Scientist: The target is the Peptidase M15A C-terminal domain-containing protein from Bacteroidales.

Its sequence is: MEKDEKRLTEHFRMDEFVYSAMAVELGLNNALPSEVIPAIRNLMVRLLEPLRIYHRQPMYIMSGYRSEELNRLVGGAPSSQHMKGEAVDIYTVDRNRLLEDLVASRLNFDQAILYRTKGFIHLSLKKHGVNRKQILFKEEGV

The starting minibinder is: MSEEEKRRVLREVRRRLAEELARGGSDELARFAEDFVRRVIALYADRPEALRLAFNFIGEYLRRR

The two are predicted to dock like this:
């Protein structure tokens, strides 16, 4: 399989959204349903890639799509946008600057959640409906 | 990557995690995660598929903590 085969944007590949260590170790199926692919493409093209270019530092995906079973096993919320292909958890070396860049860029988004105790940022963008542009700071992740 | 390669990567990442925990560097989960992430980046700098799987491992580990 060519490493560029699933590339969607300059800096992000589709397979980055579906890797799950837990799924591998437990033999769970976390394959992407075809119906969530448009939401993931929307998130990557309209939020993640423009933000990555603006931020000028690597953004590493720590969690993307989750099946319902995987979401339960990792302790995700029952209504998690990760199950809809609308959310991603991101590591970058300077989380606060990433958040500042998100605001300065005027990019659309639904939620940006900074988890102070866990070291990553949750970013989401809805394909349909109104995006809230909510910025939240949480002590615990879900 | 094949499923067997993925499992081999995850065994290695778990071993490195155990080594990091044995060093006892930090009592804050976020700081521990930062240190471990940097080690993982260095370890897999030339293996992008392994790096992506290792990042997911860290993300799932942290979510459960």
């Amino acid at each position: 399989m060519e490493k560029d085969e699933k590339r969607l944007t300059e800096h992000f590949r589709m397979d980055e959204f579906v890797y799950s260590a837990m799924a591998v170790e437990l033999g769970l199926n976390n394959a992407l349903p075809s119906e969530v692919i448009p939401a993931i493409r929307n998130l990557m093209v309209r939020l993640l890639e423009p933000l990555r270019i603006y931020h000028r530092q690597p953004m590493y995906i720590m969690s993307g799509y989750r099946s319902e079973e995987l979401n339960r096993l990792v302790g995700g919320a029952p209504s998690s946008q990760h199950m809809k292909g609308e959310a991603v958890d991101i590591y970058t070396v300077d989380r606060n600057r990433l958040l500042e860049d998100l605001v300065a860029s005027r990019l659309n988004f639904d939620q940006a959640i900074l988890y102070r105790t866990k070291g990553f940022i949750h970013l989401s963008l809805k394909k349909h409906g109104v995006n809230r542009k909510q910025i939240l700071f949480k002590e615990e992740g879900v | 990557m094949s499923e067997e390669e993925k499992r081999r990567v995850l065994r290695e990442v778990r071993r490195r995690l155990a080594e990091e925990l044995a060093r006892g560097g930090s009592d804050e989960l976020a700081r521990f995660a930062e240190d471990f992430v940097r080690r993982v980046i260095a370890l897999y700098a030339d293996r992008p598929e392994a790096l992506r799987l290792a990042f997911n491992f860290i993300g799932e580990y942290l979510r459960r903590r």

All structures and binding effects here are inferred by computation rather than observed.

Does E60Y, in the binder's third helix, favour or disfavour binding?

Colleague: It is predicted to disfavour binding strongly. The binder's Glu60 hydrogen-bonds to the target's Ser20 and to the backbone of Ala21 and Met22. A bulky tyrosine probably cannot reproduce that carboxylate arrangement, and the mutant cannot be placed reliably on the target. The starting design remains the incumbent, our best so far.

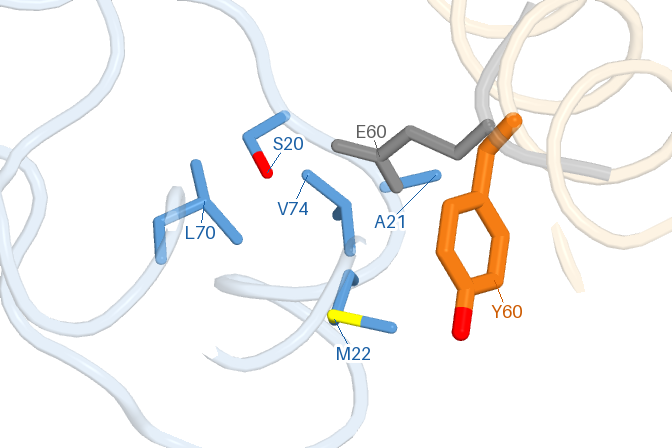
E60Y near target Ser20, Ala21 and Met22, with the old side chain gray, the new one orange and target residues blue. Throughout, dashed lines are the polar contacts of just the one model drawn; some don't hold up in repeat predictions, and the text doesn't count them.

Scientist: Does R14H in the first helix, together with E60L, strengthen or weaken the complex?

Colleague: It weakens the modelled complex. The binder's Arg14 loses its salt bridge to target Glu25, and leucine cannot make Glu60's hydrogen bonds. Neither new residue keeps a consistent contact, and the binder sits differently. Either mutation could be responsible, and neither is kept.

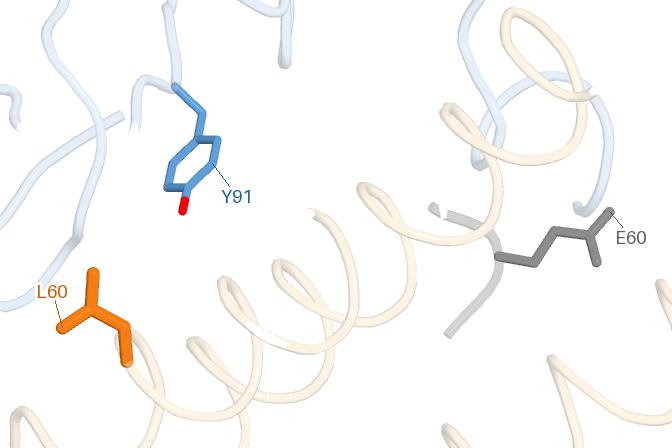
E60L near target Tyr91, with the old binder superimposed on the new pose.

Scientist: What is the binding consequence of N56S, in the third helix?

Colleague: Enhanced binding is predicted, so this mutant becomes the incumbent. The binder's Asn56 hydrogen-bonds to the backbone of target Tyr19, Ala21 and Met62. Serine keeps only the Ala21 bond, while still resting against Tyr19 and Ser20. Elsewhere, binder Arg7, Leu29 and Phe55 gain contacts with target Val24, Lys118 and Met62, respectively. The smaller side chain may let the surfaces settle together, outweighing the lost bonds.

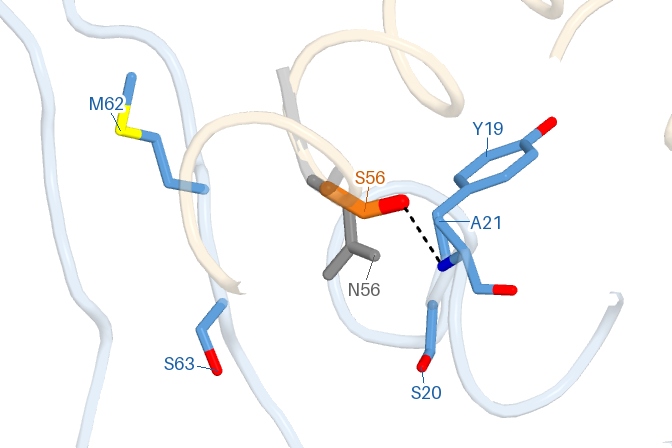
N56S beside target Tyr19, Ser20, Ala21 and Met62.

Scientist: Is binding favoured or disfavoured by R38E, in the second helix?

Colleague: Heavily disfavoured, by prediction, with no dependable binding arrangement. The binder's Arg38 has no lasting target contact, so the contacts don't explain this. Reversing the charge might disturb the binder's own helices or its longer-range electrostatics. Arginine stays.

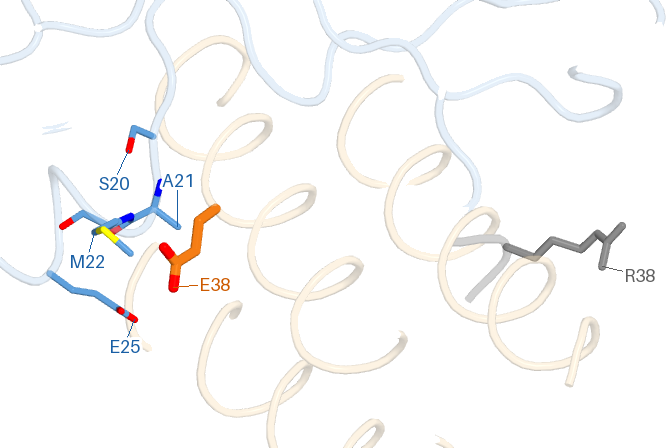
R38E superimposed on the earlier pose, with target Ser20, Ala21, Met22 and Glu25.

Scientist: Do E28M, in a loop, and R64E, in the third helix, make the complex stronger or weaker?

Colleague: Much weaker in the model, so both are dropped. Binder position 28 makes no sustained contact either way, but Arg64 lies against target Met22 and glutamate does not. Binder Tyr61 gains contacts around target Met22, while Ala30 loses its backbone bond to target Thr117 and Leu62 leaves target Phe120. That looks like a poor exchange, though neither mutation can be singled out.

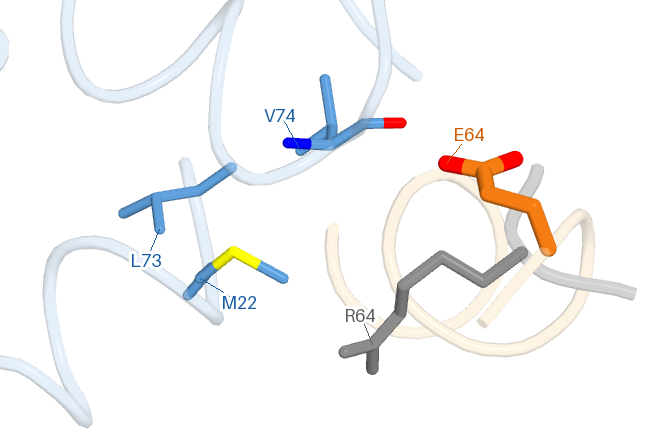
R64E with target Met22, Leu73 and Val74.

Scientist: How would you summarise F57K, in the third helix?

Colleague: Greatly reduced predicted binding. The binder's Phe57 covers target Ala21, and the lysine mutant has no trustworthy placement. A charged group is probably unwelcome at this nonpolar contact, so phenylalanine stays.

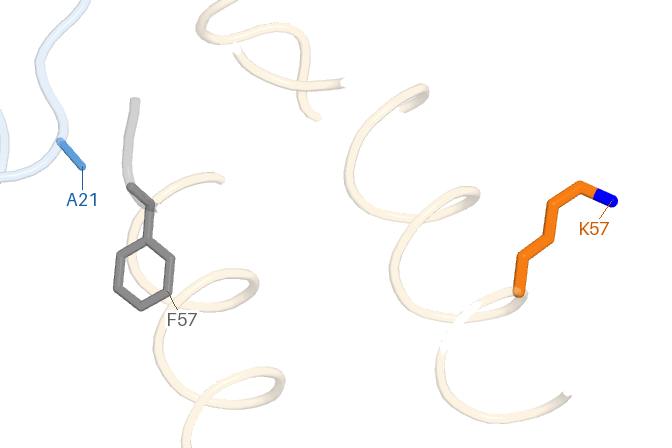
F57K overlaid on the earlier pose, beside target Ala21.

Scientist: Does R7N, in the first helix, favour binding or disfavour it?

Colleague: It is expected to disfavour it. The binder's Arg7 leans on target Val24 and hydrogen-bonds to its backbone, whereas asparagine only grazes Val24 and Glu25, presumably for lack of reach. Hydrogen bonds gained elsewhere, to target Tyr91 and Tyr19, apparently don't compensate. The incumbent stands.

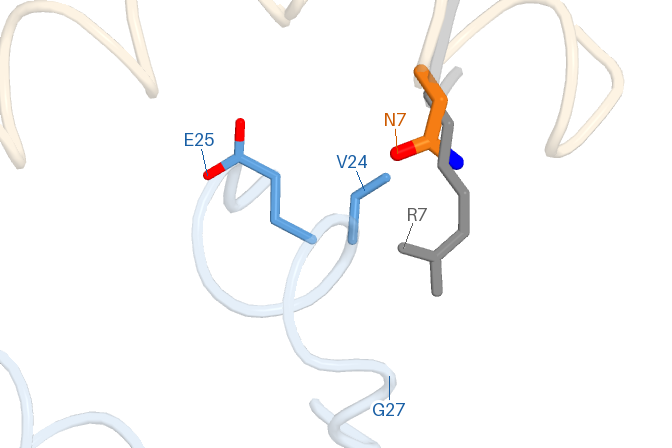
R7N near target Val24, Glu25 and Gly27.

Scientist: Does pairing E34I in the second helix with R52Y in the third strengthen or weaken the complex?

Colleague: It weakens the predicted complex severely, and neither is retained. Binder Glu34 only brushes target Tyr91 and Val93. Binder Arg52, although near the target's positive Arg13, forms a salt bridge with Glu2 and lies against Glu16 and Tyr19. Removing its charge from that acidic neighbourhood may hurt, but the mutant's placement is uncertain and E34I could contribute.

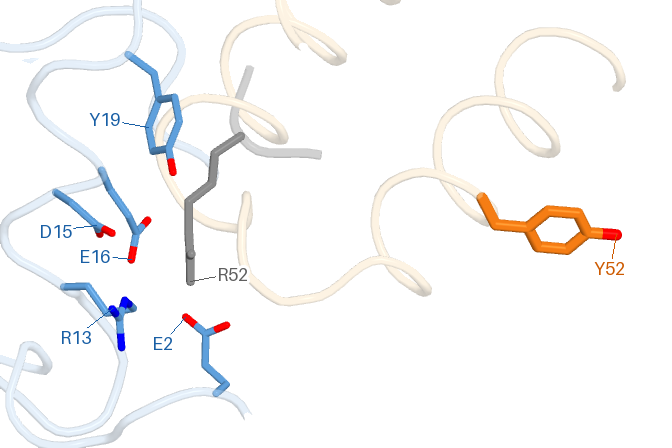
R52Y overlaid on the earlier pose, with target Glu2, Arg13, Glu16 and Tyr19.

Scientist: What follows from A30P in the second helix plus R65Y at the binder's tail?

Colleague: Essentially unaltered predicted binding, so the incumbent stays. Proline has no backbone NH, and the backbone bond from binder Ala30 to target Thr117 disappears. Meanwhile, where Arg65 only skims target Lys118, tyrosine nestles against Met62, Lys118, Gly119 and Phe120, making backbone bonds to Thr117 and Gly119. Gains and losses plausibly cancel.

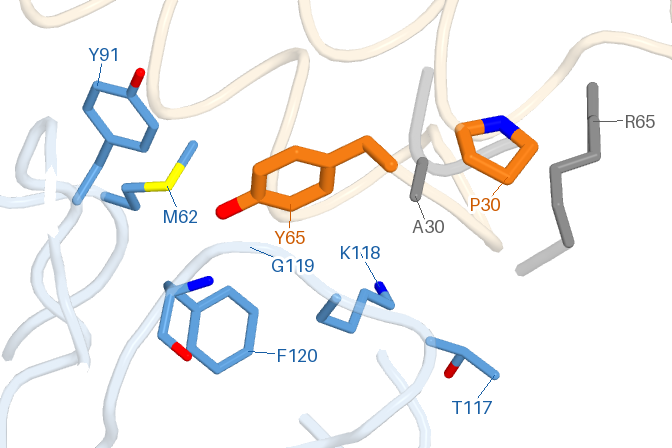
R65Y and A30P near target Met62, Thr117 and Phe120, with the old binder superimposed on the new pose.

Scientist: Is R14I combined with R52Y favourable or unfavourable for binding?

Colleague: Very unfavourable, as computed, and no reliable pose emerges. The binder gives up the salt bridges from Arg14 to target Glu25 and from Arg52 to target Glu2. This suggests that charge pairing matters, although neither mutation appears alone. Both arginines stay.

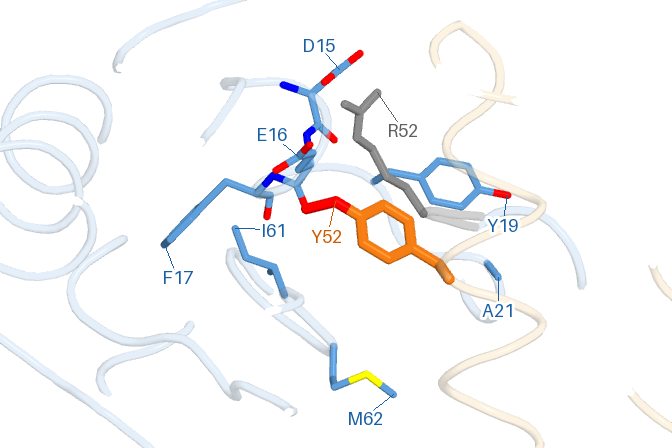
R52Y with target Asp15, Glu16, Tyr19 and Met62.

Scientist: Does E60Q tighten or loosen the complex?

Colleague: It is predicted to loosen it greatly and is discarded. Glutamine keeps the contact and backbone hydrogen bond with target Met22, but loses the bonds to Ser20 and Ala21. Its size is nearly the same as glutamate's, which points to chemistry: a carboxylate accepts hydrogen bonds through both oxygens, whereas the neutral amide replaces one with a donor.

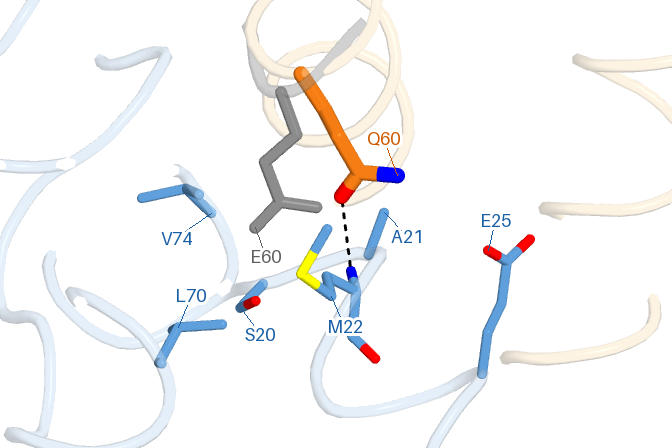
E60Q beside target Ser20, Ala21 and Met22.

Scientist: What does L10R, in the first helix, mean for binding?

Colleague: Sharply reduced binding is expected. The binder's Leu10 fits against target Ala21, Val24 and Glu25, and the mutant finds no convincing fit. Despite the nearby glutamate, a long, charged arginine probably suits this largely nonpolar patch poorly. Leucine stays.

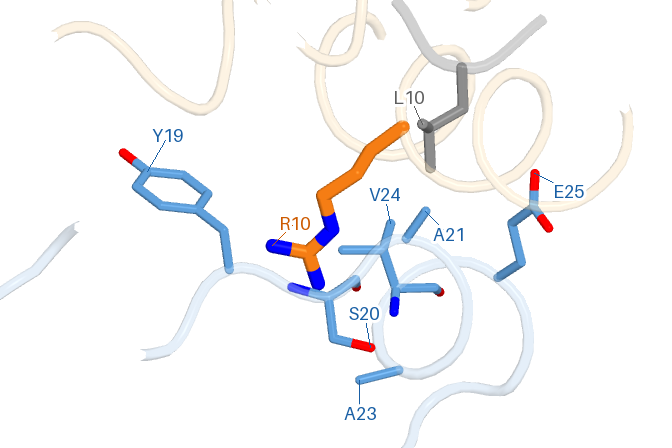
L10R superimposed on the earlier pose, with target Ala21, Val24 and Glu25.

Scientist: Do R16F and L21E, both in the first helix, favour or disfavour binding?

Colleague: Together they favour it in the prediction, joining N56S in the incumbent. Neither position engages the target consistently, before or after, so the contacts offer no explanation. An effect on the binder's own fold is possible.

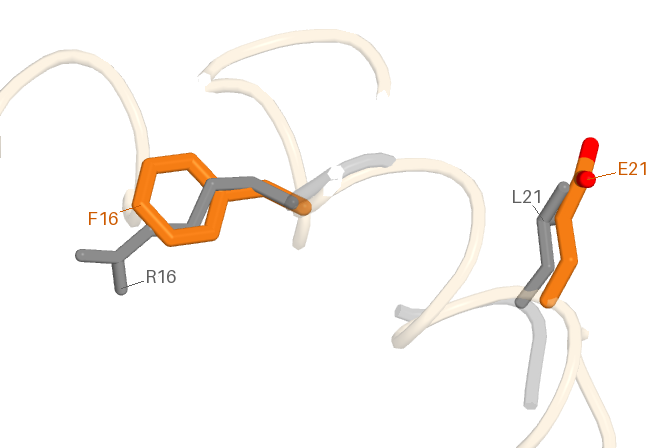
R16F and L21E, with no target residue close enough to draw.

Scientist: Is the complex stronger or weaker with L29H in the second helix plus E60Y?

Colleague: Far weaker, as modelled, so neither is kept. Binder Leu29 rests on target Lys118, while histidine scarcely reaches Thr117. The new tyrosine touches target Met22 but makes none of Glu60's hydrogen bonds, and binder Phe57 and Leu62 lose their contacts with target Ala21 and Phe120. The earlier result for E60Y alone suggests it could suffice to cause this.

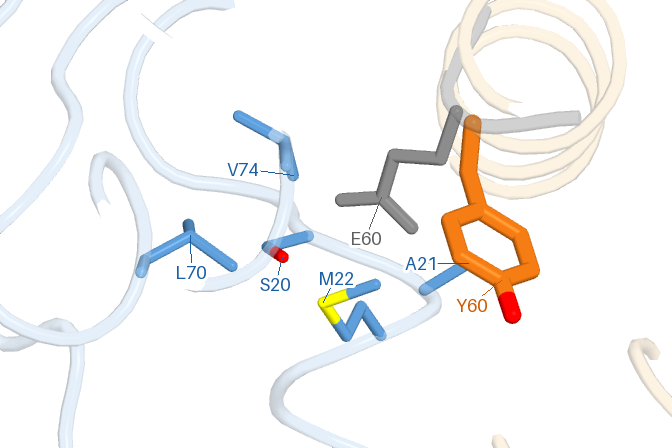
E60Y with target Ser20, Ala21, Met22 and Val74.

Scientist: What is the consequence of E20L in the first helix with F55L in the third?

Colleague: Enhanced predicted binding, and both enter the incumbent. Binder position 20 has no persistent target contact in either form. Binder Phe55 touches target Tyr60, Met62 and Tyr91, while leucine retains only Tyr60. However, binder Leu29 gains target Thr117, and binder Leu53 gains target Ala21. Less bulk may improve the seating, but the credit belongs to the pair.

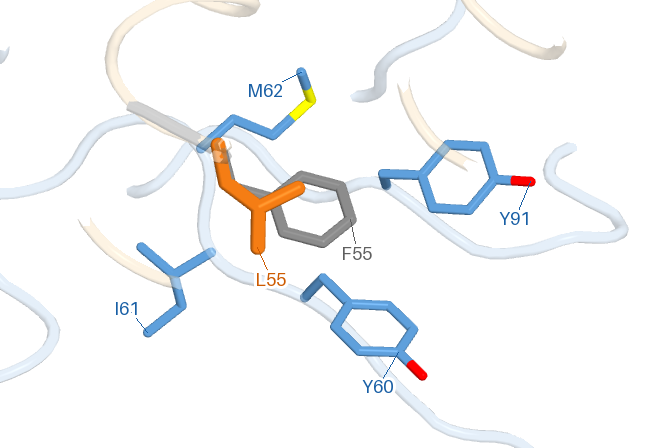
F55L beside target Tyr60, Met62 and Tyr91.

Scientist: Does E60R work for or against binding?

Colleague: Strongly against, by prediction. Arginine forms a salt bridge with target Glu25 but forfeits the hydrogen bonds to Ser20, Ala21 and Met22. The backbone bond between binder Ala30 and target Thr117 goes too. A new charge pair seems a poor substitute for that network, and glutamate stays.

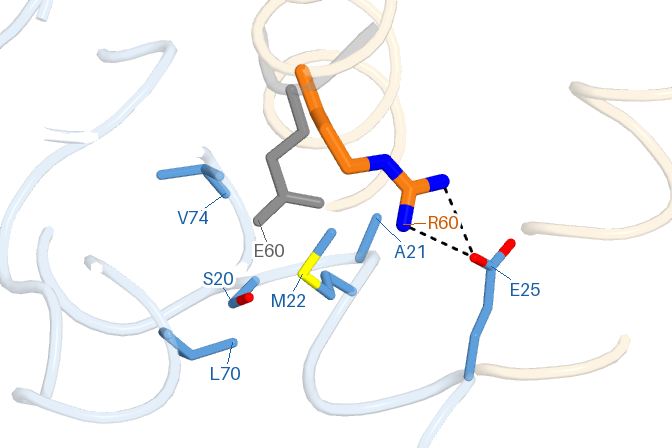
E60R near target Ser20, Ala21, Met22 and Glu25.

Scientist: Does V37A, in the second helix, strengthen or weaken the complex?

Colleague: It does neither appreciably in the model. Alanine still touches target Tyr91, as valine does, so the extra methyl groups appear dispensable. The incumbent keeps valine.

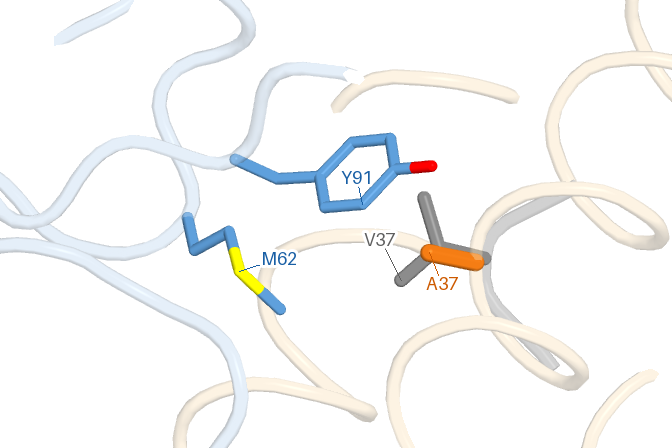
V37A with target Met62 and Tyr91.

Scientist: How would you sum up E60D?

Colleague: Reduced predicted binding, so it isn't adopted. Aspartate preserves the charge and the bond to target Met22's backbone, but loses the bonds to Ser20 and Ala21 and the contact with Val74. It is one methylene shorter, so reach seems to matter alongside charge.

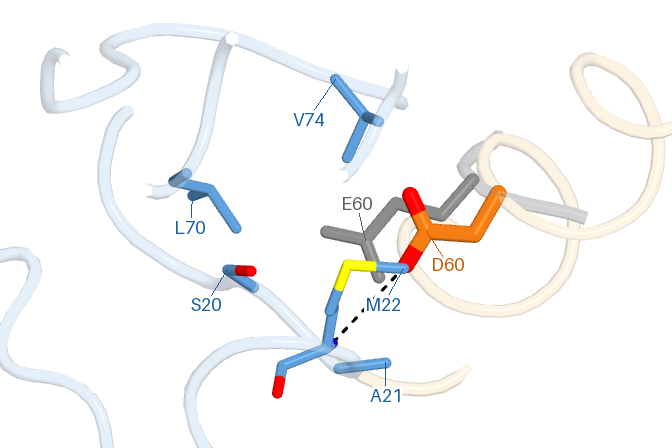
E60D beside target Ser20, Ala21, Met22 and Val74.

Scientist: Which design comes out best overall?

Colleague: The one carrying R16F, E20L, L21E, F55L and N56S. It is predicted to bind far better than the starting design, with a confidently modelled interface.

Its sequence is: MSEEEKRRVLREVRRFLAELEARGGSDELARFAEDFVRRVIALYADRPEALRLALSFIGEYLRRR

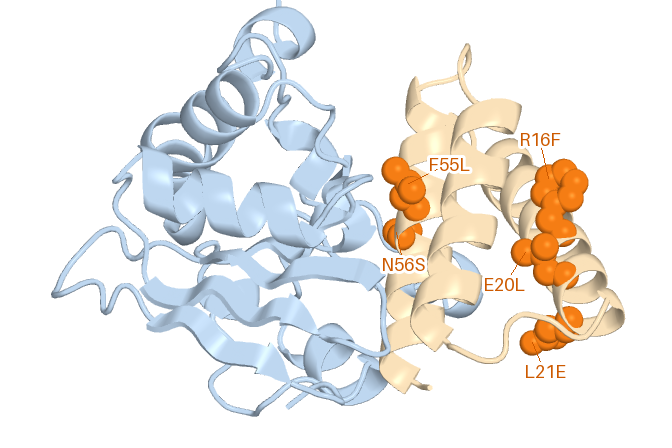
The whole final complex, with the target pale blue, the binder pale orange and side chains that differ from the start as orange spheres.

Scientist: So what does this target want from a binder?

Colleague: Most clearly, the predictions favour glutamate at binder position 60, hydrogen-bonding to target Ser20 and the backbone of Ala21 and Met22. Every mutant replacing it fares worse, even with glutamine or aspartate. Nearby, they favour a small serine at binder position 56 and nonpolar Leu10 and Phe57 against target Ala21, where the positively charged replacements do very poorly.

Around that centre, the favoured binder keeps Arg14 and Arg52 paired with target Glu25 and Glu16, and Ala30 bonded to the backbone of target Thr117, though those positions change only in paired mutations. Leucine serves at binder position 55, in company with E20L, and position 37 accepts valine or alanine. The predictions argue against shortening binder Arg7 to asparagine or reversing the charge of Arg38. They also favour the mutants with binder Phe16, Leu20 and Glu21, so positions without direct target contacts deserve attention too.